The target is the bacterial [ribosomal protein bS18]-alanine N-acetyltransferase: MELITGVRPMIGKDIEEVARLERVCFSEYWSENLIRSGLDSRLDTYFVYQDHDRILGYSIIRVLADEGEIQRIAVYPNYRRQGIARKLMDAMVSFSKTRGVRAIALEVRESNEGARKLYESYGFRQEAVRKGYYHSPQEDAVIMWNREI

The starting binder is a nanobody: QVQLQESGGGLVQAGGSLRLSCAASGRTSSLEQYGWFRKAPGKEREFVAAIYPLFNFAYYADSVKGRFAFSRDNAKNTVYLQMNSLKPEDTAVYYCVAGREYTPDPDDPSEYDYWGQGTQVTVSS

Predicted starting complex, target first:
Amino acid sequence: MELITGVRPMIGKDIEEVARLERVCFSEYWSENLIRSGLDSRLDTYFVYQDHDRILGYSIIRVLADEGEIQRIAVYPNYRRQGIARKLMDAMVSFSKTRGVRAIALEVRESNEGARKLYESYGFRQEAVRKGYYHSPQEDAVIMWNREI
Amino acid sequence: QVQLQESGGGLVQAGGSLRLSCAASGRTSSLEQYGWFRKAPGKEREFVAAIYPLFNFAYYADSVKGRFAFSRDNAKNTVYLQMNSLKPEDTAVYYCVAGREYTPDPDDPSEYDYWGQGTQVTVSS
Repeated sequence: MELITGVRPMIGKDIEEVARLERVCFSEYWSENLIRSGLDSRLDTYFVYQDHDRILGYSIIRVLADEGEIQRIAVYPNYRRQGIARKLMDAMVSFSKTRGVRAIALEVRESNEGARKLYESYGFRQEAVRKGYYHSPQEDAVIMWNREI
Repeated sequence: QVQLQESGGGLVQAGGSLRLSCAASGRTSSLEQYGWFRKAPGKEREFVAAIYPLFNFAYYADSVKGRFAFSRDNAKNTVYLQMNSLKPEDTAVYYCVAGREYTPDPDDPSEYDYWGQGTQVTVSS
């Protein structure tokens, strides 16, 4: 079995490819070492979207007790608007339900209207703002919750 | 808490096929990952395949990709390893394994909580 399409758990062999995705997607990208450390964490679960032999997106959810926190979602820019982020969201929600999670939180740049609409379609609602949370450029974060997982 | 019982091993000619079964019993609802390892005489244990049941996704060692297929029957708490195009170098005792937590390191035998007793597969030339 050589080729797959869909979301799966991230494994150690994926780290280099995910680090490349990070450098494309974020000005403050995570290093390979940081990704490796997170992959070993018992609180964090990493997912990749694989299309044949390529990783086109990834995401991370942290679960503590009955709450989840989405730590990261990234999709290559040229592959956005093809449903990949939704598939990653679906996987994180399904995983959270198997863990007894009842509520999920995330932070998103205030200006990121596309991501905010995606999260709203998953039942997330704005509950707070953290001023100056993001850098490069500096920007407020919107804190969103889905409390009915 | 969990017991794993392999079956389906045997003697087969090179190029032939076998299907291994692994029946899980006990507190099987706690299992989040299954796998297969093998041990050949004079060699260390070698990873063969793992399945992540939540995603119905299987991961294979390079030496068996395209020849082996891993599957699971949720109703019977049984996993299967379909082995096609068998080669003499596939000769080994095959162990079913399972874990209570999935792991990013499916090829590390220390990541699995439960081990079966093994079933012998012999491939003659």

The site includes the target's strand residues R8, P9 and F47, loop residue I11, and helix residues G12, L39, F95 and R99. The nanobody meets it with aromatic side chains from CDR2, a stretch of CDR3 and a salt bridge from CDR1. Numbering is sequential along each chain and follows no antibody scheme.

All structures and binding outcomes here are a model's predictions, not measurements. Each trial makes swaps in the incumbent, the best binder so far.

Problem 1. What follows from A58→Y in CDR2 and P106→V in CDR3?

Solution. Predicted binding is far weaker, so the starting design stays. Binder A58 originally grazes target M1, and binder P106 rests against target I11. The variant cannot be placed reliably, so its contacts are unknown. Crowding by tyrosine and the loss of proline's rigidity are both possible causes.

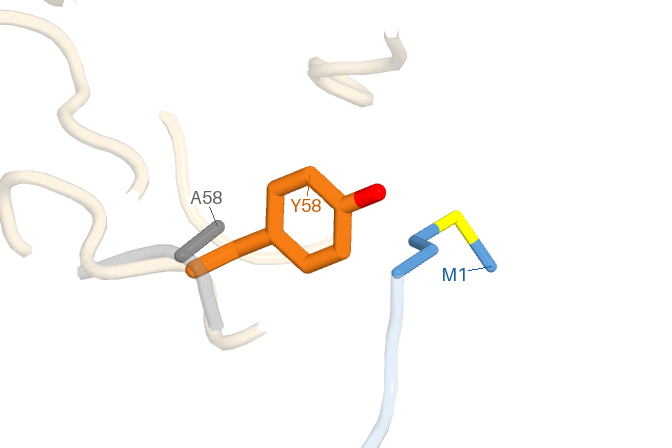
A58→Y near target M1, with the old side chain gray, the new one orange and the target's residues blue. Here and below, any dashes link polar atoms that lie close in one sampled model; the description keeps to bonds found in a majority of the models.

Problem 2. How does the binder fare with G99→L and E101→P, both in CDR3?

Solution. The pair is predicted to boost binding greatly and is carried forward. Binder position 99 has no steady contact before or after, while 101 trades a salt bridge with target R42 for a faint touch on target R99.

The pose shifts: binder L54 gains target S94 and T98, and binder Y52 exchanges target I11 for R8. Binder F55 and Y59 lose their packing against target R8 and K13, respectively. Removing glycine and adding proline both restrict a backbone, which may reseat the loop, but neither swap can be credited alone.

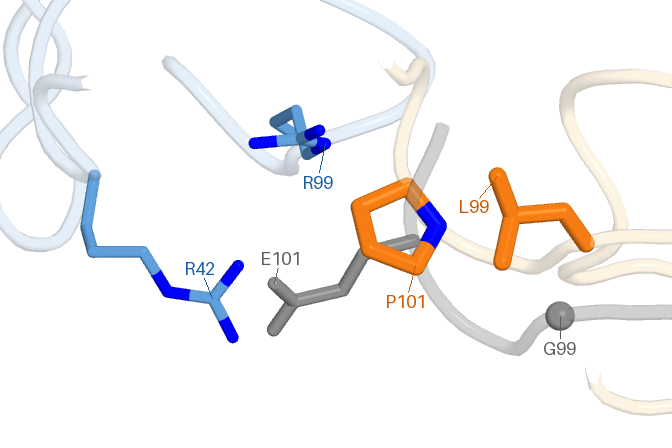
E101→P and G99→L, with target R42 and R99.

Problem 3. What do the CDR3 swaps P101→R and Y102→F do?

Solution. Predicted binding is stronger, and this variant becomes the incumbent. Arginine, like proline before it, only brushes target R99. Phenylalanine keeps tyrosine's contacts with target P9 and F95 and adds T45. Shedding the hydroxyl plausibly suits this largely nonpolar patch, although the trial does not separate the swaps.

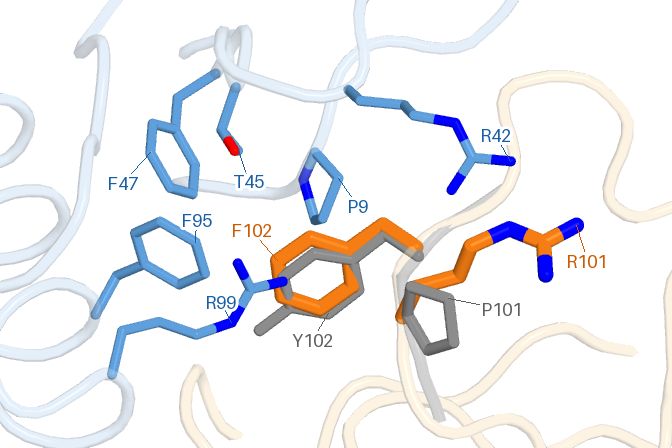
Y102→F and P101→R among target P9, T45, F95 and R99.

Problem 4. What is the effect of F55→Y in CDR2 with D107→T in CDR3?

Solution. These swaps are predicted to diminish binding sharply. The ring at 55 keeps target P9 and F47 but loses A91, and position 107 gives up a marginal contact with target K13. Binder L54 also leaves target S94 and F95. The added hydroxyl may be hard to bury among nonpolar neighbours.

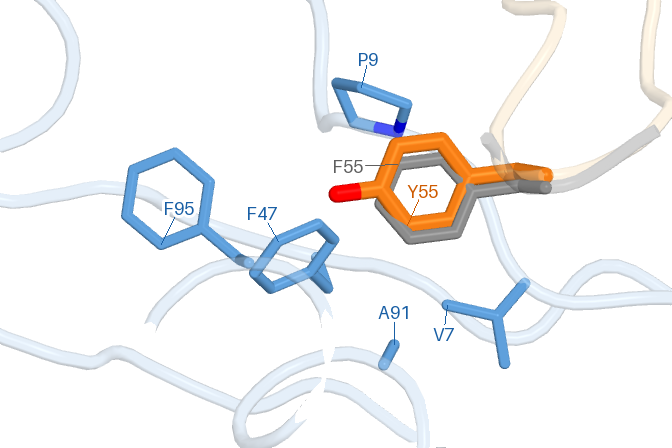
F55→Y beside target P9, F47 and A91.

Problem 5. How do R101→N and F102→W in CDR3 compare with the incumbent?

Solution. Predicted binding is about the same, and the incumbent stays. Position 101 still only skims target R99. Tryptophan retains target P9, T45 and F95 and also reaches F47. The patch seems to have room for a larger aromatic ring, though the extra contact brings no evident gain.

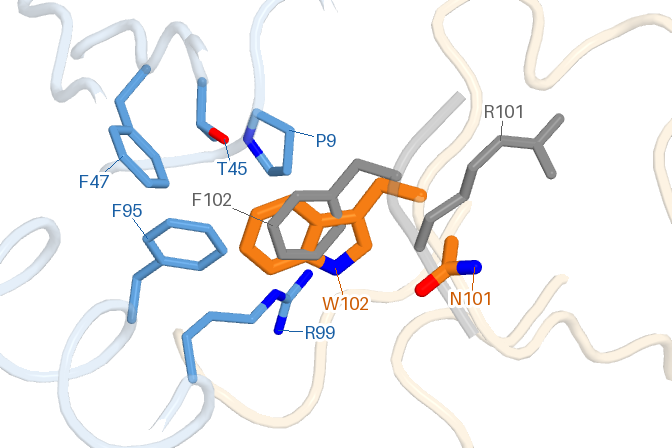
F102→W and R101→N, with target P9, T45, F47, F95 and R99.

Problem 6. What happens when CDR3 takes F102→E and P104→K?

Solution. Binding is predicted to be much weaker. Glutamate holds target P9 but loses T45 and F95, and binder L54 loses F95 too. Lysine preserves proline's backbone hydrogen bond to target G12 and its contact with L39, adding a hydrogen bond to the L39 backbone. The losses suggest that a charge at 102 suits the nonpolar patch poorly, though removing proline may also cost something.

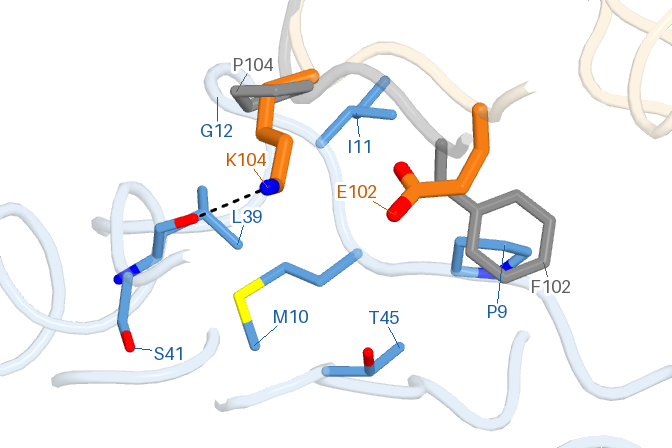
P104→K and F102→E near target P9, G12, L39 and T45.

Problem 7. Where do F55→W in CDR2 and P104→L in CDR3 lead?

Solution. They lead to far weaker predicted binding. Tryptophan keeps target P9, F47 and A91 and adds V7. Leucine retains the backbone bond to target G12 but lies against M10, I11 and Y46 instead of L39. The pose shifts, parting binder Y52 from target R8 and binder L54 from target S94 and F95. Bulkier side chains may win local contacts at the expense of the overall fit.

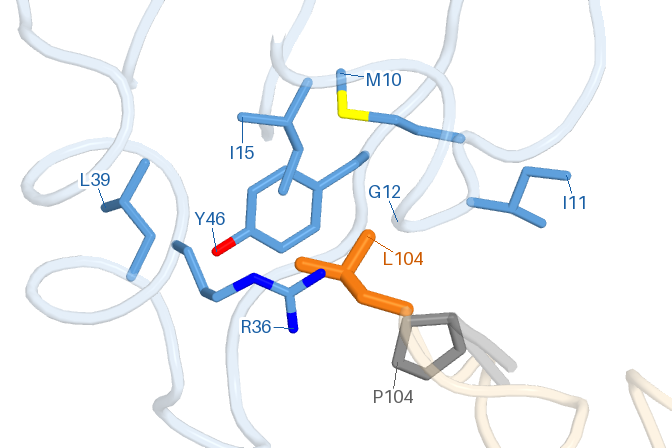
P104→L among target M10, I11, G12, L39 and Y46.

Problem 8. What results from F55→D in CDR2 and F102→K in CDR3?

Solution. Predicted binding falls steeply. In the incumbent both rings meet target P9, with binder F55 also against F47 and A91, and binder F102 against T45 and F95. The variant has no trustworthy pose to inspect, but burying charges on this surface would probably carry a large cost in lost hydration.

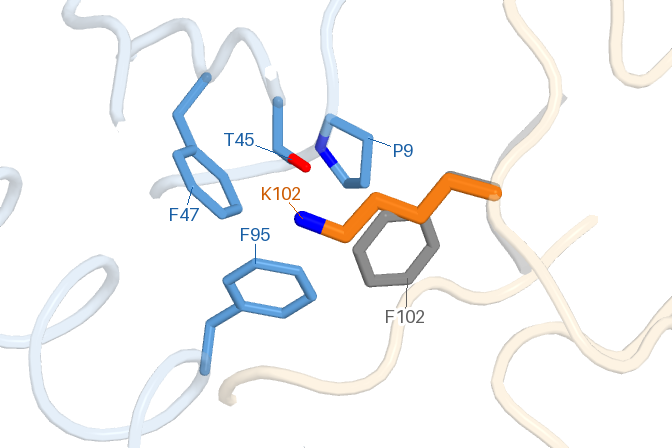
F102→K, laid onto the incumbent's pose, with target P9, T45, F47 and F95.

Problem 9. How does the design respond to N56→Y and Y59→N in CDR2?

Solution. Predicted binding is essentially unchanged, and the swaps are not kept. Position 56 loses a slight touch on target L3. Binder Y59 lies against target R8 and I11, whereas asparagine merely grazes R8 and Q50. The salt bridge from framework K65 to target D53 also disappears. These contacts appear dispensable, unless the swaps offset each other.

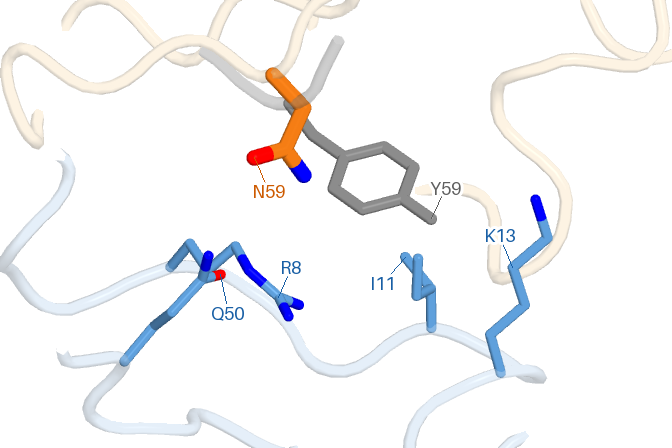
Y59→N near target R8, I11 and Q50.

Problem 10. What comes of E32→P in CDR1 together with F57→Y in CDR2?

Solution. This pair is predicted to diminish binding greatly. Proline removes the salt bridge to target R99. Tyrosine keeps target I4 and R8 and forms a hydrogen bond with E2, but gives up T5, G6 and Q50. Either the missing charge pair or the reduced coverage of the target's strands could be responsible.

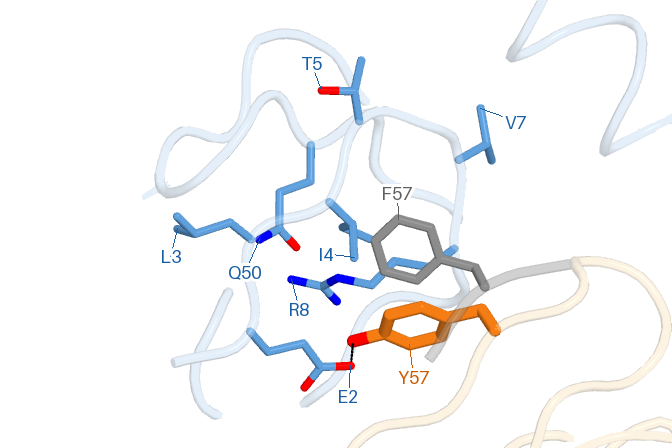
F57→Y with target E2, I4, T5, R8 and Q50.

Problem 11. What do F55→L in CDR2 and R101→N in CDR3 bring?

Solution. Predicted binding is weaker. Leucine keeps target P9, F47 and A91 and adds R8, while asparagine forms a hydrogen bond with target R99, so the contacts do not explain the decline. Because R101→N also appears in the neutral trial 5, suspicion falls on leucine, which may fill the space less well than a flat ring.

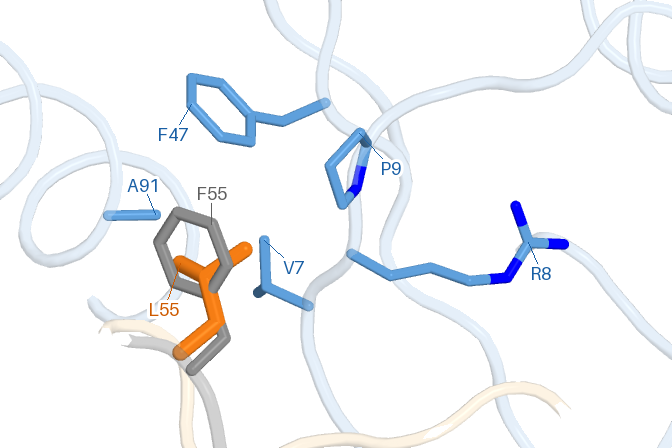
F55→L beside target R8, P9, F47 and A91.

Problem 12. How does a variant with E32→G in CDR1 and Y52→S in CDR2 perform?

Solution. Its predicted binding is much weaker. The swaps remove both the carboxylate that pairs with target R99 and the ring that covers target R8 and P9. No dependable placement emerges. Such small residues probably cannot reach those partners, but their separate effects are unknown.

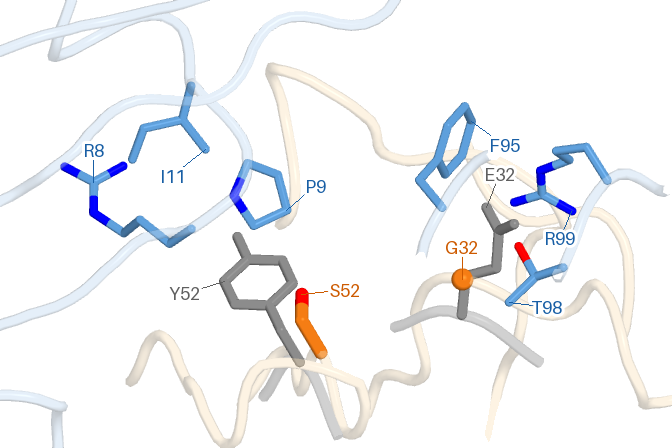
Y52→S and E32→G, with target R8, P9 and R99.

Problem 13. What is the outcome of T103→F and P104→H in CDR3?

Solution. A large drop in binding is predicted. Position 103 only brushes target I11 with either side chain. Histidine keeps target G12 and L39, adds I11 and forms a hydrogen bond with D40. Elsewhere, binder Y52, L54 and F57 lose target R8, S94 and T5, respectively. As in trials 6 and 7, the backbone bond survives, so proline may matter for the shape it gives the loop.

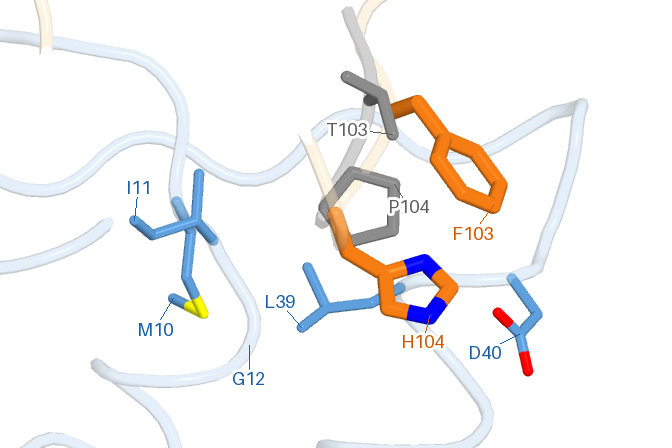
P104→H and T103→F near target I11, G12, L39 and D40.

Problem 14. What happens with Q33→M in CDR1 and Y52→L in CDR2?

Solution. The variant is predicted to bind far more weakly. Position 33 makes no lasting contact in either form, and leucine keeps target P9 but loses R8. The binder shifts, and its L54 comes away from target S94, F95 and T98. Binder D105 gains a salt bridge with target R36 but also nears the like-charged D40. The tyrosine ring may help set how the nanobody sits.

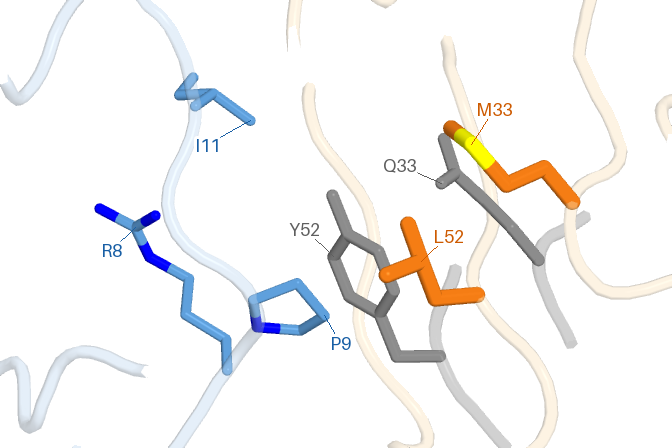
Y52→L and Q33→M, with target R8, P9 and I11.

Problem 15. How do Y52→R in CDR2 and F102→I in CDR3 affect the design?

Solution. They are predicted to diminish binding severely. Both original rings lie against target P9, and the variant cannot be positioned with confidence. Arginine might be repelled by target R8, while branched isoleucine may not cover target T45 and F95 as a ring does.

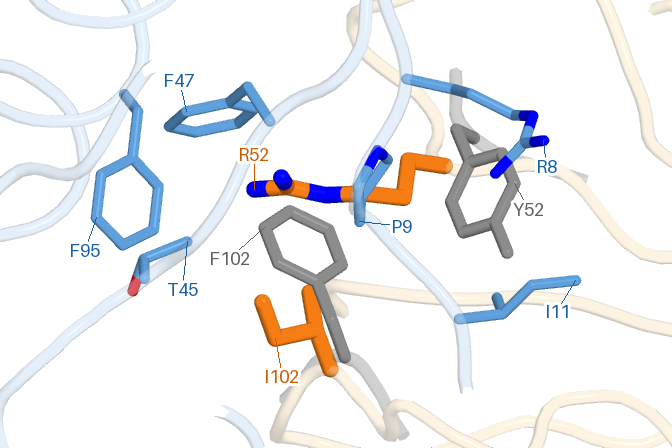
F102→I and Y52→R, laid onto the incumbent's pose, with target R8, P9, T45 and F95.

Problem 16. What if Y52→R in CDR2 is paired with E32→D in CDR1?

Solution. Predicted binding is again far weaker, and the pose is too uncertain to read. Aspartate keeps the charge but may be too short to reach target R99. Arginine again replaces the ring over target R8 and P9. It is a plausible common cause, though it is never tested alone.

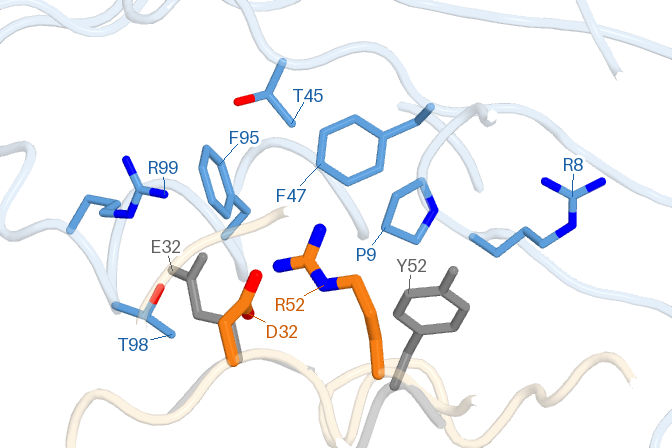
Y52→R and E32→D, laid onto the incumbent's pose, with target R8, P9 and R99.

The best design overall comes from trial 3 and differs from the start by G99→L, E101→R and Y102→F: QVQLQESGGGLVQAGGSLRLSCAASGRTSSLEQYGWFRKAPGKEREFVAAIYPLFNFAYYADSVKGRFAFSRDNAKNTVYLQMNSLKPEDTAVYYCVALRRFTPDPDDPSEYDYWGQGTQVTVSS

Its predicted binding is far stronger than the starting design's, and its interface is modelled with confidence.

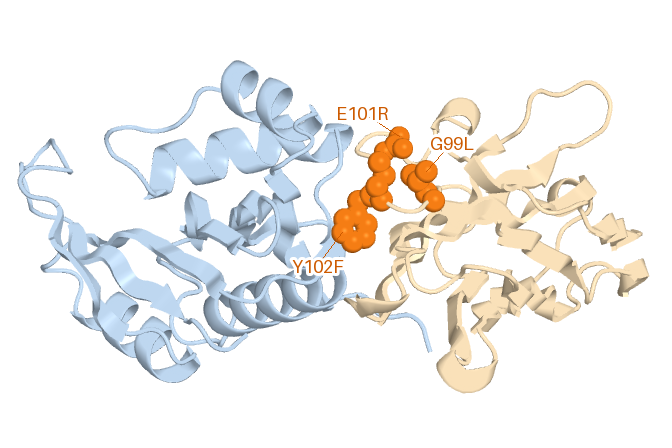
The final complex, with the target pale blue, the binder pale orange and the side chains that differ from the start as orange spheres.

The predictions favor a binder that gathers aromatic rings around target P9: tyrosine at 52, phenylalanine at 55, and phenylalanine or tryptophan at 102. Around this core, they favor nonpolar L54 against the target helix bearing S94, F95 and T98, and F57 along target I4, T5, G6 and R8. Binder E32 supplies a salt bridge to target R99, and binder P104 sits against target L39 while its backbone bonds to G12. Binder positions 56, 59 and 101 appear more tolerant.

Since the swaps come in pairs, these preferences are inferences. They argue against charges at 52, 55 or 102, a hydroxyl, extra bulk or a missing ring at 55, and replacing E32, Y52 or P104. They also argue against gaining local contacts in ways that pull binder L54 off the target helix.